# Designing an antibody against a Flavobacterium RelE/ParE toxin

The surface covered by this binder is mostly helical, with a little strand and loop, and it mixes hydrophobic side chains with charges of both signs. It belongs to a RelE/ParE family toxin from a Flavobacterium type II toxin-antitoxin system.

Target sequence, possibly one domain of the protein: MRKLEFSERSLKEIRNTVDYLKVKWSERISDNFLKELKRNIDLIQINPELFPISEFEGLRKCVVSKQTSVFFIIKNNIVYIVSVFDTRQNPNKIKELKL

Starting antibody Fv: VH: EVQLVESGGGLVQPGGSLRLSCAASGFTLSDYKMNWVRQAPGKGLEWVGEIDEDDDEITTHYAESVKGRFTISRDDSKNSLYLQMNSLKTEDTAVYYCARGSGYDKSGGGSEGGVDPWGQGTTVTVSS VL: DIVMTQTPLSLSVTPGQPASISCKSSQSFSPLESLFYFNWVLQKPGQSPQRLIYETSRRASGVPDRFSGSGSGTDFTLKISRVEAEDVGVYYCMQKLDGITFGQGTKLEIK

Backbone model:
């Protein structure tokens, strides 16, 4: 099984999304987001090559939900999570930051 | 401005019952997951249980040590949390705290995370 | 159920010196669970507990930056870079992934 690593960007994005969900909605909603995200990241870690390459410079994409996608790359024995994009918190952040 | 004040502690015999109250001010209690936590004399903190609301459904969860004997409830009109303790045992002797979990405050001031604030506690002594 | 085990259970520290408290969980937390469901609570003498660190590394409002938290998996750490007299009390690690579970507490005293 490959090692799992998160970029600083992805950690900030996850925290911002959780903060937004807790304030705007509830802890139950943010807990559900984290459970769904974990389940999908576990799938990526087990079989990262099953996920298609996206339009963004060789990044692979895992669609978690209508609102949430995980962008990652495979480096040797490492699955590197580059970005966790959630439209509820980050409608404009793809435009501001290169993936 | 955000406060929790517990009351209702006292001396009770084994097998007895007691009802604790926790009055919330500065926030709407029903917007948050709420917890009861206890501390036996000279001992550490022990979680008792929680109450939350999901789509108008009240849910509660309890530590195994109190399940079936303790019931958490709330009264939204009084902005108050309750702990009904039945079939009390000497090992239930403790200071009981209410504590606010994470949630959404429609009037502002939402929770940052973790468990905050804590009340000052009310003492329950179960003794013959 | 998740058991949290703290070491040491007691610390006696000269003012100005660093301190470190370890907390080990009986269950391995995923990377995401490790970020969001681990906390530290401080109980000063004669007071109720207070939030110290939440979401593993975030300091509660009013907590000085000499406190830091970190960890993942089964291993979590609270560090105090320079202990002051006001830091005396009992420090508890706390998970809130499934209910709440506390460590046994670590009593910090000044030498």
């Amino acid at each position: 099984m490959r090692k799992l690593e998160f970029s600083e960007r992805s950690l900030k994005e996850i925290r911002n999304t959780v903060d937004y969900l807790k304030v705007k909605w509830s802890e139950r909603i943010s807990d559900n987001f984290l459970k769904e995200l974990k389940r999908n990241i576990d799938l990526i870690q087990i079989n990262p090559e099953l996920f298609p390459i996206s339009e963004f410079e060789g990044l692979r994409k895992c669609v978690v939900s209508k609102q949430t996608s995980v962008f990652f790359i495979i480096k040797n024995n490492i699955v590197y999570i580059v970005s966790v994009f959630d439209t509820r918190q980050n409608p404009n952040k793809i435009k501001e930051l290169k993936l | 401005e955000v406060q929790l004040v517990e009351s209702g502690g006292g001396l009770v015999q084994p097998g007895g019952s007691l009802r604790l109250s926790c009055a919330a001010s500065g926030f709407t209690l029903s917007d948050y997951k709420m917890n009861w936590v206890r501390q036996a004399p000279g001992k550490g903190l022990e979680w008792v249980g929680e109450i939350d609301e999901d789509d108008d459904e009240i849910t509660t969860h309890y530590a195994e040590s109190v399940k079936g004997r303790f019931t958490i409830s709330r009264d939204d009109s009084k902005n108050s949390l309750y702990l009904q303790m039945n079939s009390l045992k000497t090992e239930d002797t403790a200071v009981y705290y209410c504590a606010r979990g994470s949630g959404y405050d429609k009037s502002g001031g939402g929770s940052e995370g973790g468990v905050d604030p804590w009340g000052q506690g009310t003492t329950v002594t179960v003794s013959s | 159920d998740i058991v949290m085990t703290q070491t040491p259970l007691s610390l006696s520290v000269t003012p100005g010196q660093p301190a470190s408290i370890s907390c080990k969980s009986s269950q391995s937390f995923s990377p995401l669970e490790s970020l969001f469901y681990f906390n530290w609570v401080l109980q000063k003498p004669g007071q109720s507990p207070q939030r110290l660190i939440y979401e593993t590394s975030r300091r509660a409002s009013g907590v000085p930056d000499r406190f830091s938290g970190s960890g993942s998996g089964t291993d979590f750490t609270l560090k105090i870079s320079r202990v002051e007299a006001e830091d005396v009390g009992v420090y508890y690690c706390m998970q809130k992934l499934d209910g709440i579970t506390f460590g046994q507490g670590t009593k910090l005293e000044i030498k």

Nothing here is measured: the structures and their effects on binding are all computed predictions. Binder residues are always marked heavy or light, and unmarked residues belong to the target. Numbering runs sequentially along each chain, without an antibody numbering scheme. Each step is compared with the current lead, the best design so far.

## The charged contacts of CDR-L2

Suppose heavy G103W, light E33Y and light R58W are introduced. Heavy Gly103 grazes Lys22, light Glu33 rests against Lys38, and light Arg58 forms a salt bridge with Asp19. What happens to binding?

It is predicted to weaken greatly, and the variant cannot be placed reliably on the target. Three bulky aromatics may crowd the interface while removing useful charges, but their effects cannot be separated.

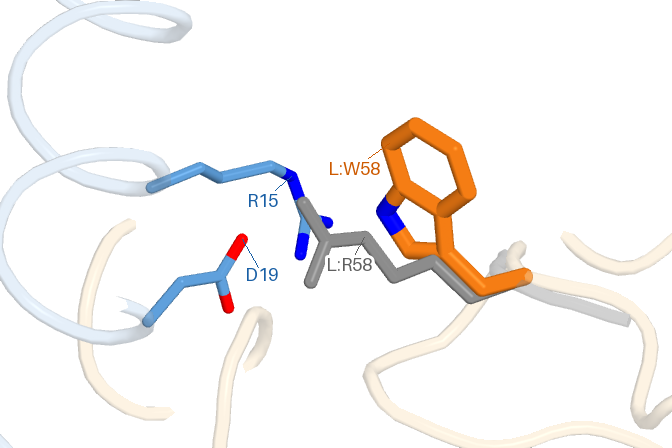
Light R58W is laid onto the earlier pose near Arg15 and Asp19, with the old side chain gray, the new one orange and target residues blue. Here and below, any dashes link polar atoms that lie close in one sampled model; only those that persist from model to model count as bonds in the text.

Heavy Asp54 forms a salt bridge with Arg28, light Glu55 with Arg15 and Lys22, and light Lys96 with Glu27. True or false: heavy D54I, light E55Q and light K96N together cost some binding?

True, and the predicted loss is large, with no dependable bound structure. Each replacement neutralizes the partner of a target charge, which suggests that these pairings matter as a group.

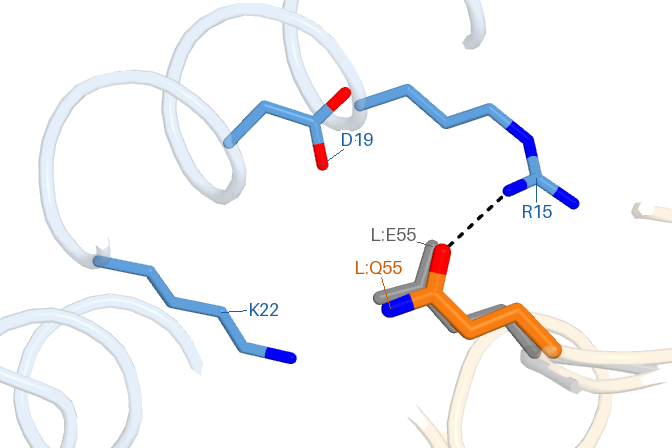
Light E55Q is shown with Arg15, Asp19 and Lys22.

Heavy Ser102 lies against Glu27, light Ser57 brushes Arg15, and light Arg58 pairs with Asp19. With heavy S102N, light S57M and light R58K, does the binder hold on as well as before?

No, it is expected to hold less well. Light Lys58 keeps the salt bridge and, like light Met57, contacts Arg15. Heavy Asn102 hydrogen-bonds to Asp31, while light Tyr37 loses its hold on that residue, possibly a poor exchange.

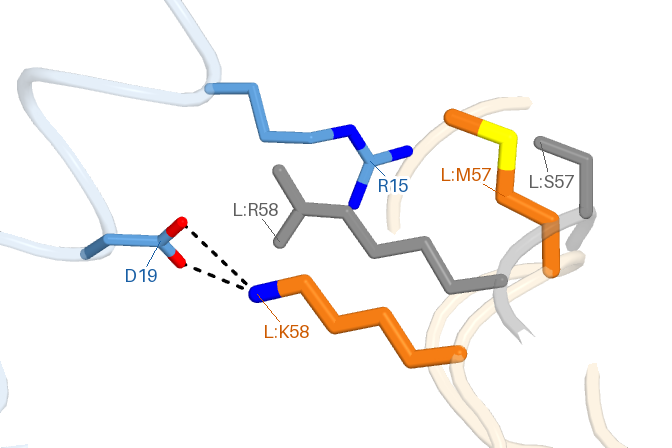
Light R58K and light S57M appear beside Arg15 and Asp19.

## CDR-H3 and its neighbours

Heavy Tyr104 touches Val23, heavy Asp105 has no lasting contact, and light Pro31 sits against Phe6. Would a variant with heavy Y104D, heavy D105G and light P31Q bind better or worse than the current lead?

Better, by prediction, and all three replacements carry forward. Heavy Asp104 and heavy Gly105 only skim the region around Trp25 and Ser26, and light Gln31 stays on Phe6. Hydrogen bonds appear elsewhere, linking heavy Glu53 with Arg28, heavy Ser102 with Glu27, and light Leu35 with Arg15. The gain may come from the loops settling differently.

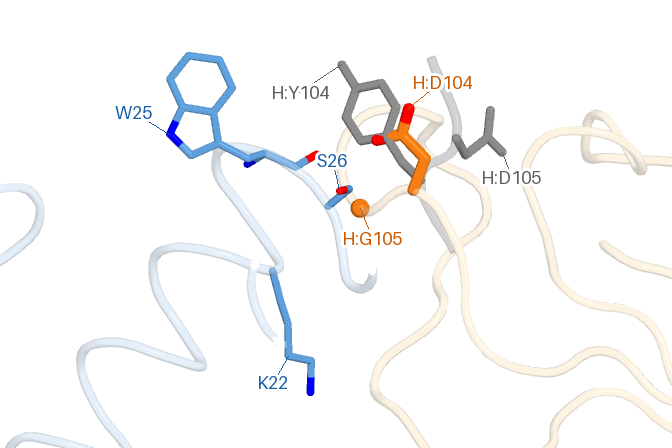
Heavy Y104D and heavy D105G are shown near Lys22, Trp25 and Ser26, with the old binder laid onto the new pose.

Heavy Lys33 has no steady partner, heavy Asp104 skims Trp25 and Ser26, and heavy Lys106 lies against Lys24 and Trp25. Does combining heavy K33Y, D104Y and K106Y sacrifice binding strength?

Yes, modelled strength drops. Heavy Tyr104 leans on Arg28 and heavy Tyr33 just reaches it, while heavy Tyr106 finds no stable contact. Heavy Gly103 gains a backbone hydrogen bond with Arg28, but this apparently does not make up for the side chains removed.

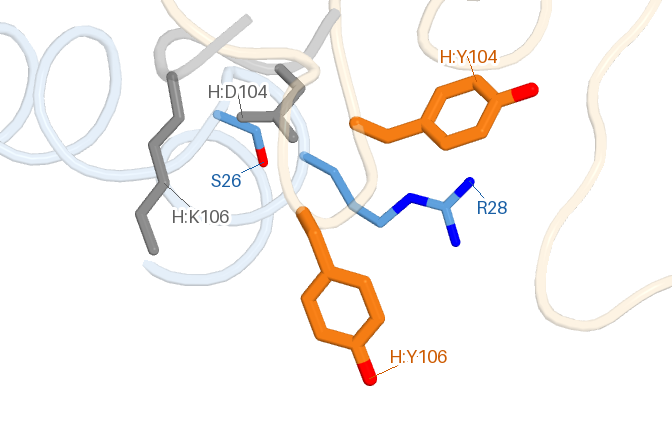
Heavy K106Y and heavy D104Y appear with Ser26 and Arg28, with the old binder overlaid on the new pose.

Heavy Gly103 shares a backbone hydrogen bond with Glu27, light Glu55 bridges Arg15 and Lys22, and light Arg58 pairs with Asp19. What is the expected outcome of heavy G103P, light E55D and light R58K?

Predicted binding is greatly diminished. Heavy Pro103 keeps the backbone bond and light Lys58 keeps its salt bridge, but light Asp55 loses Arg15 while retaining Lys22. Aspartate is one carbon shorter than glutamate and may be unable to reach both, although the other replacements could also contribute.

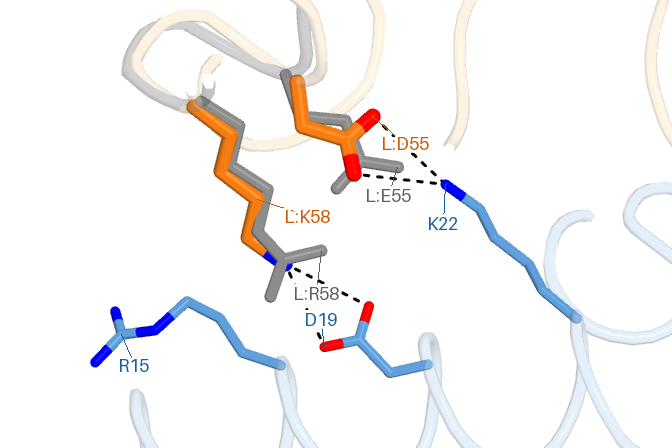
Light E55D and light R58K are drawn with Arg15, Asp19 and Lys22.

Suppose heavy G103S, heavy K106G and light K96R are made. Heavy Gly103 bonds to the Glu27 backbone, heavy Lys106 contacts Lys24 and Trp25, and light Lys96 pairs with Glu27. How does binding respond?

It is predicted to improve, and this variant becomes the current lead. Heavy Ser103 rests on Ser26 and hydrogen-bonds with the backbones of Glu27 and Arg28. Light Arg96 keeps the Glu27 salt bridge, and heavy Asp104 gains one with Arg28. These gains plausibly outweigh losing the contacts at heavy position 106 and the hydrogen bond from heavy Ser102 to Glu27.

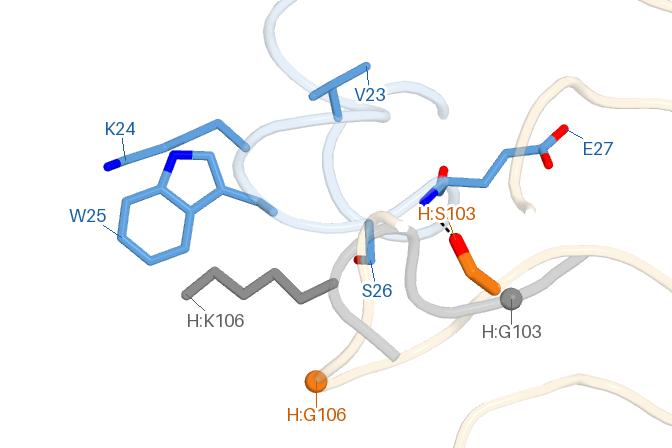
Heavy G103S and heavy K106G are shown along the target stretch from Val23 to Glu27.

## CDR-L1 and the surrounding contacts

Heavy Ser102 and light Arg96 both contact Glu27, while light Leu32 nestles among Phe6, Ile14, Leu37 and Lys38. True or false: heavy S102N, light L32F and light R96K cost some binding?

True, computed binding weakens. Light Phe32 adds Leu34 to its neighbours, but heavy Asn102 turns to Asp31 and light Lys96 has no steady partner. Losing these Glu27 contacts may be the cause, though lysine does make that salt bridge in earlier designs.

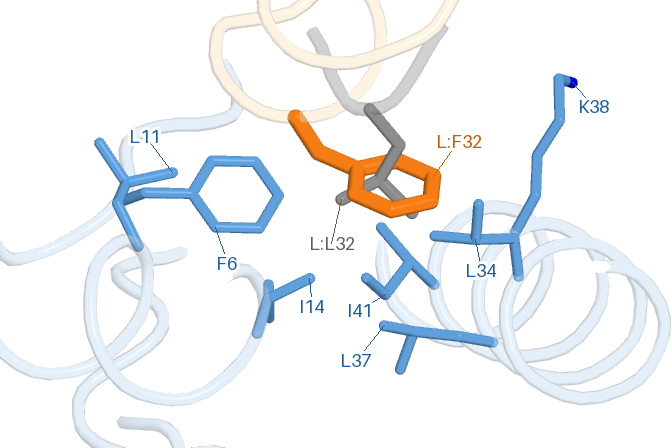
Light L32F is shown among target residues including Phe6, Ile14, Leu34, Leu37 and Lys38.

The backbone of heavy Glu112 bonds to Lys22, while light Tyr37 hydrogen-bonds to Asp31 and lies against it and Leu34. Does the variant with heavy E112N and light Y37R still hold on as well?

No, its predicted hold is far weaker. Light Arg37 makes no lasting contact, heavy Asn112 bonds to Asp31, and the binder shifts, losing CDR-H2 contacts with Arg28. Arginine might seem a natural partner for Asp31, but it probably cannot reproduce the fit of the tyrosine ring.

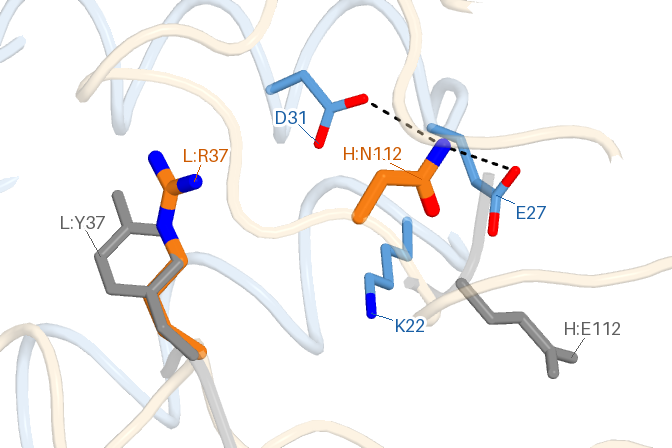
Heavy E112N and light Y37R appear with Lys22, Glu27 and Asp31, with the old binder laid onto the new pose.

Heavy Gly108 just reaches Val23, and heavy Ser111 grazes Lys22. Would heavy G108N with heavy S111N bind better or worse than the current lead?

Neither: predicted binding is about the same, and the lead stays. Neither asparagine holds a target contact, so these side chains probably contribute little.

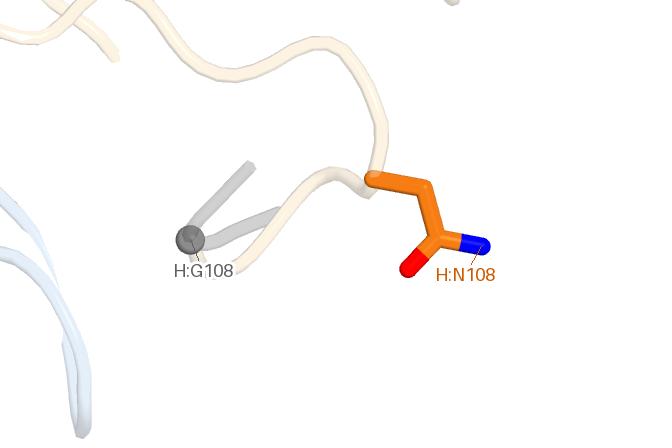
Heavy G108N is shown with the old binder laid onto the new pose and no target residue close enough to draw.

Light Glu33 rests on Lys38, light Tyr37 engages Asp31 and Leu34, and light Arg58 pairs with Asp19. Do light E33Q, Y37F and R58Q sacrifice binding strength?

Yes, a great deal in the prediction, which yields no trustworthy placement. The shapes change modestly, but two charges and the tyrosine hydroxyl disappear, suggesting that shape alone is not enough on this surface.

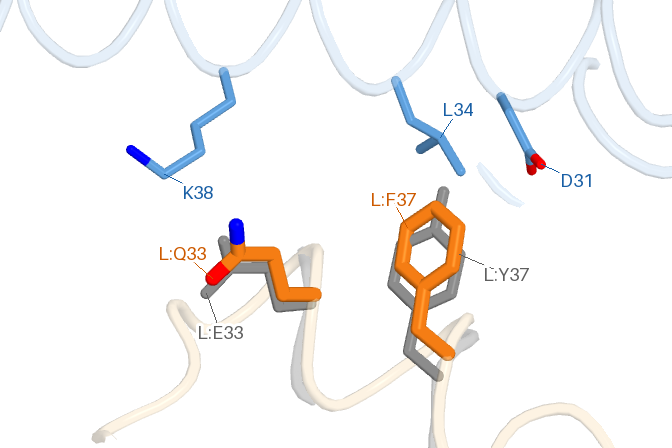
Light Y37F and light E33Q are drawn with Asp31, Leu34 and Lys38.

Heavy Gly105 brushes Ser26, light Leu32 occupies the patch around Phe6, Ile14 and Leu37, and light Tyr54, in the framework, grazes Lys22. What is the expected outcome of heavy G105I, light L32Y and light Y54W?

Binding is predicted to diminish. Light Tyr32 reaches Ile41 and bonds to the Lys38 backbone but loses Leu37, while heavy Ile105 and light Trp54 remain peripheral. CDR-H3 gains backbone bonds with Lys22 and Trp25, though heavy Ser103 loses a bond to Glu27. Leucine may fit the patch better than a ring, but the contacts do not settle this.

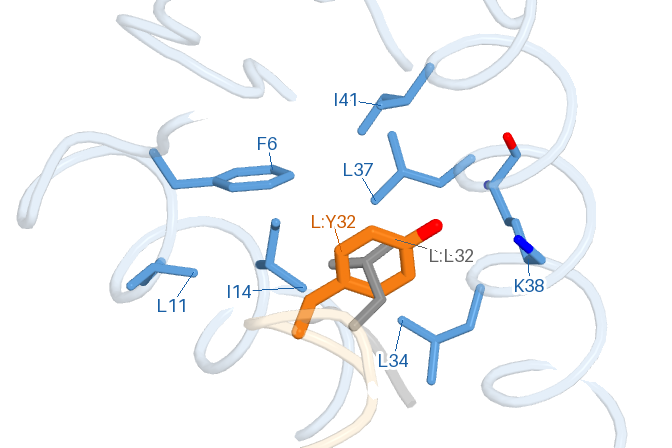
Light L32Y appears among target residues including Phe6, Ile14, Leu37, Lys38 and Ile41.

## Across the helical face

Suppose heavy E53N and light E55R are introduced. The backbone of heavy Glu53 bonds to Arg28, and light Glu55 pairs with Arg15 and Lys22. What happens to binding?

It is expected to weaken sharply, and no reliable complex emerges. A likely contributor is the positive charge placed beside two positive target residues.

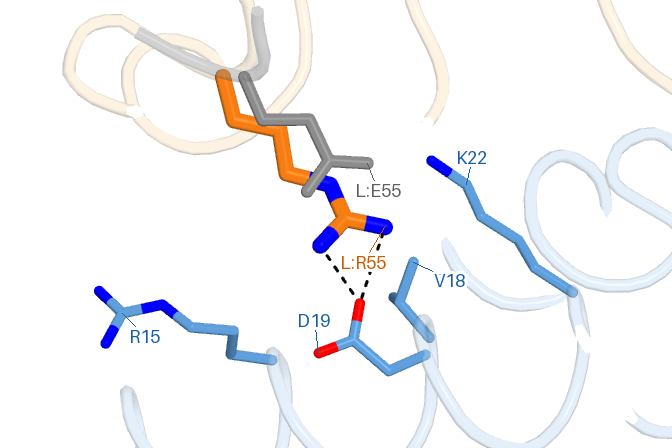
Light E55R is shown with Arg15, Val18, Asp19 and Lys22.

Light Glu33 contacts Lys38, light Tyr37 contacts Asp31 and Leu34, and light Arg96 pairs with Glu27. True or false: light E33K, Y37G and R96Q cost some binding?

True, predicted binding falls steeply, and the binder's position becomes uncertain. Repulsion from Lys38, a gap where the ring sat and the loss of charge pairing with Glu27 could all play a part.

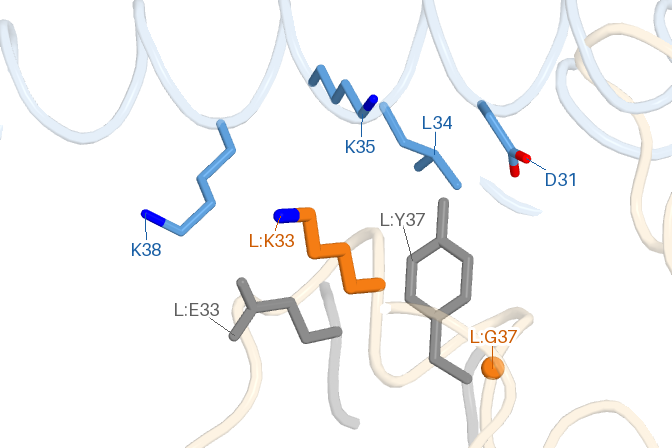
Light Y37G and light E33K are laid onto the earlier pose near Asp31, Leu34, Lys35 and Lys38.

Heavy Ser102 touches Glu27, heavy Gly105 skims Ser26, and light Gln31 lies on Phe6. With heavy S102M, heavy G105N and light Q31L, does the binder hold on as well as before?

Yes, about as well by prediction, and the lead is unchanged. Heavy Met102 spreads across Glu27, Arg28 and Asp31, heavy Asn105 stays at the fringe, and light Leu31 keeps Phe6. These positions appear to allow some variety, with no clear reward for the extra contact.

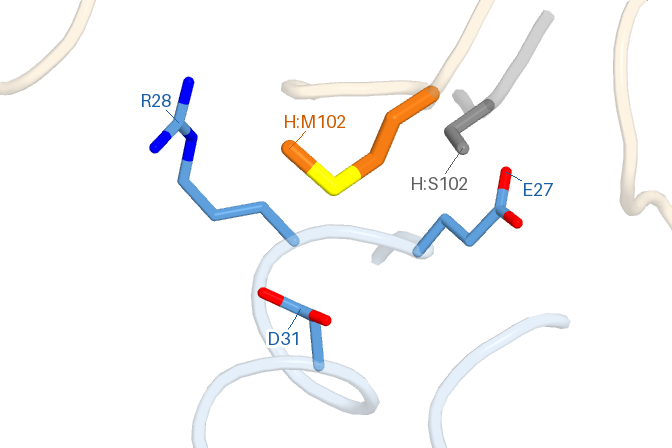
Heavy S102M is drawn with Glu27, Arg28 and Asp31.

Heavy Gly113 grazes Glu27, and light Glu33 rests against Lys38 without forming a salt bridge. Would heavy G113S with light E33D bind better or worse than the current lead?

Better, as modelled, and both replacements are kept. Light Asp33 stays against Lys38 and now forms a salt bridge with it, while heavy Ser113 only brushes Lys22 and Glu27. The backbone bond to Lys22 passes from heavy Glu112 to heavy Ser111, and light Leu35 loses its bond to Arg15. The shorter acid may position its charge better, though it is not tested alone.

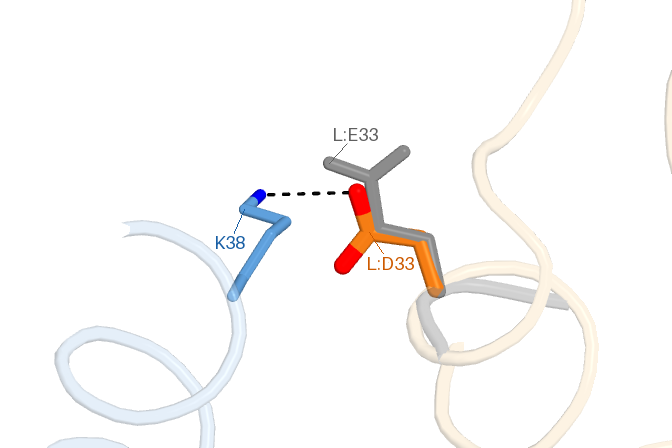
Light E33D is shown beside Lys38.

Heavy Ser103 bonds with the backbones of Glu27 and Arg28, light Leu32 sits in the Phe6 patch, and light Leu35 just reaches Leu11 and Arg15. Do heavy S103D, light L32W and light L35W sacrifice binding strength?

Yes, the predicted loss is large. Heavy Asp103 brings a negative charge close to Glu27. Light Trp32 adds Ile41 and light Trp35 leans on Arg15, but light Gln31 leaves Phe6 and light Glu55 loses its backbone bond to Arg15. Repulsion and crowding are both plausible causes.

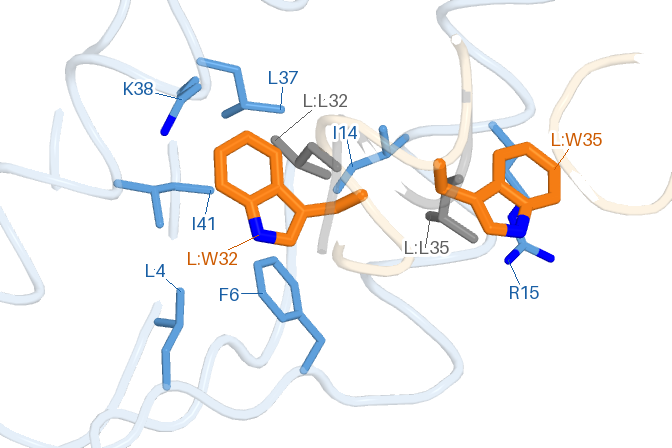
Light L32W and light L35W appear with target residues including Phe6, Ile14, Arg15 and Ile41.

## The whole interface

The best design overall carries heavy G103S, Y104D, D105G, K106G and G113S, with light P31Q, E33D and K96R. It is predicted to bind far better than the start, and its interface is modelled with confidence.

Final sequence: VH: EVQLVESGGGLVQPGGSLRLSCAASGFTLSDYKMNWVRQAPGKGLEWVGEIDEDDDEITTHYAESVKGRFTISRDDSKNSLYLQMNSLKTEDTAVYYCARGSSDGGSGGGSESGVDPWGQGTTVTVSS VL: DIVMTQTPLSLSVTPGQPASISCKSSQSFSQLDSLFYFNWVLQKPGQSPQRLIYETSRRASGVPDRFSGSGSGTDFTLKISRVEAEDVGVYYCMQRLDGITFGQGTKLEIK

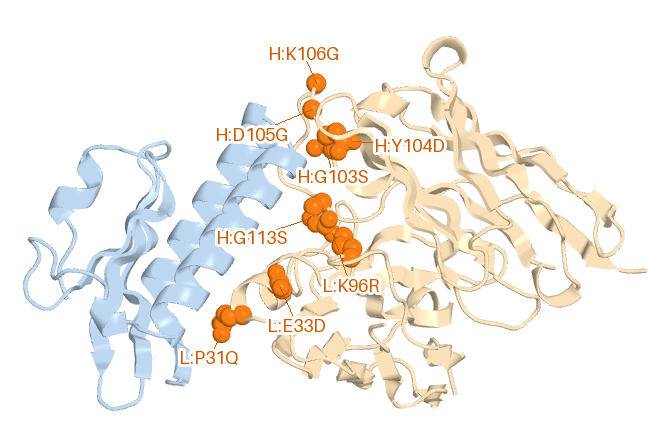
The final complex shows the target in pale blue, the binder in pale orange and the side chains that differ from the start as orange spheres.

Because the replacements come in groups, preferences at single positions are inferences. On the hydrophobic patch, the predictions favor light Leu32 against Phe6, Ile14 and Leu37, and light Tyr37 offering a ring to Leu34 and a hydrogen bond to Asp31. Light Phe36, never varied, covers Ile14, Val18 and Leu34.

Around that patch they favor opposite charges of suitable reach: light Glu55 for Arg15 and Lys22, the shorter light Asp33 for Lys38, light Arg58 for Asp19, and light Arg96 for Glu27. Heavy Asp52, heavy Asp54 and heavy Asp104 all pair with Arg28, while the small, neutral heavy Ser103 bonds to the adjacent target backbone.

The predictions disfavor designs that neutralize or reverse these charge pairs, replace light Tyr37, put an aromatic at light position 32, or carry asparagine at heavy position 102 or aspartate at heavy position 103. Across this surface, they favor matched charge and side-chain length over added bulk.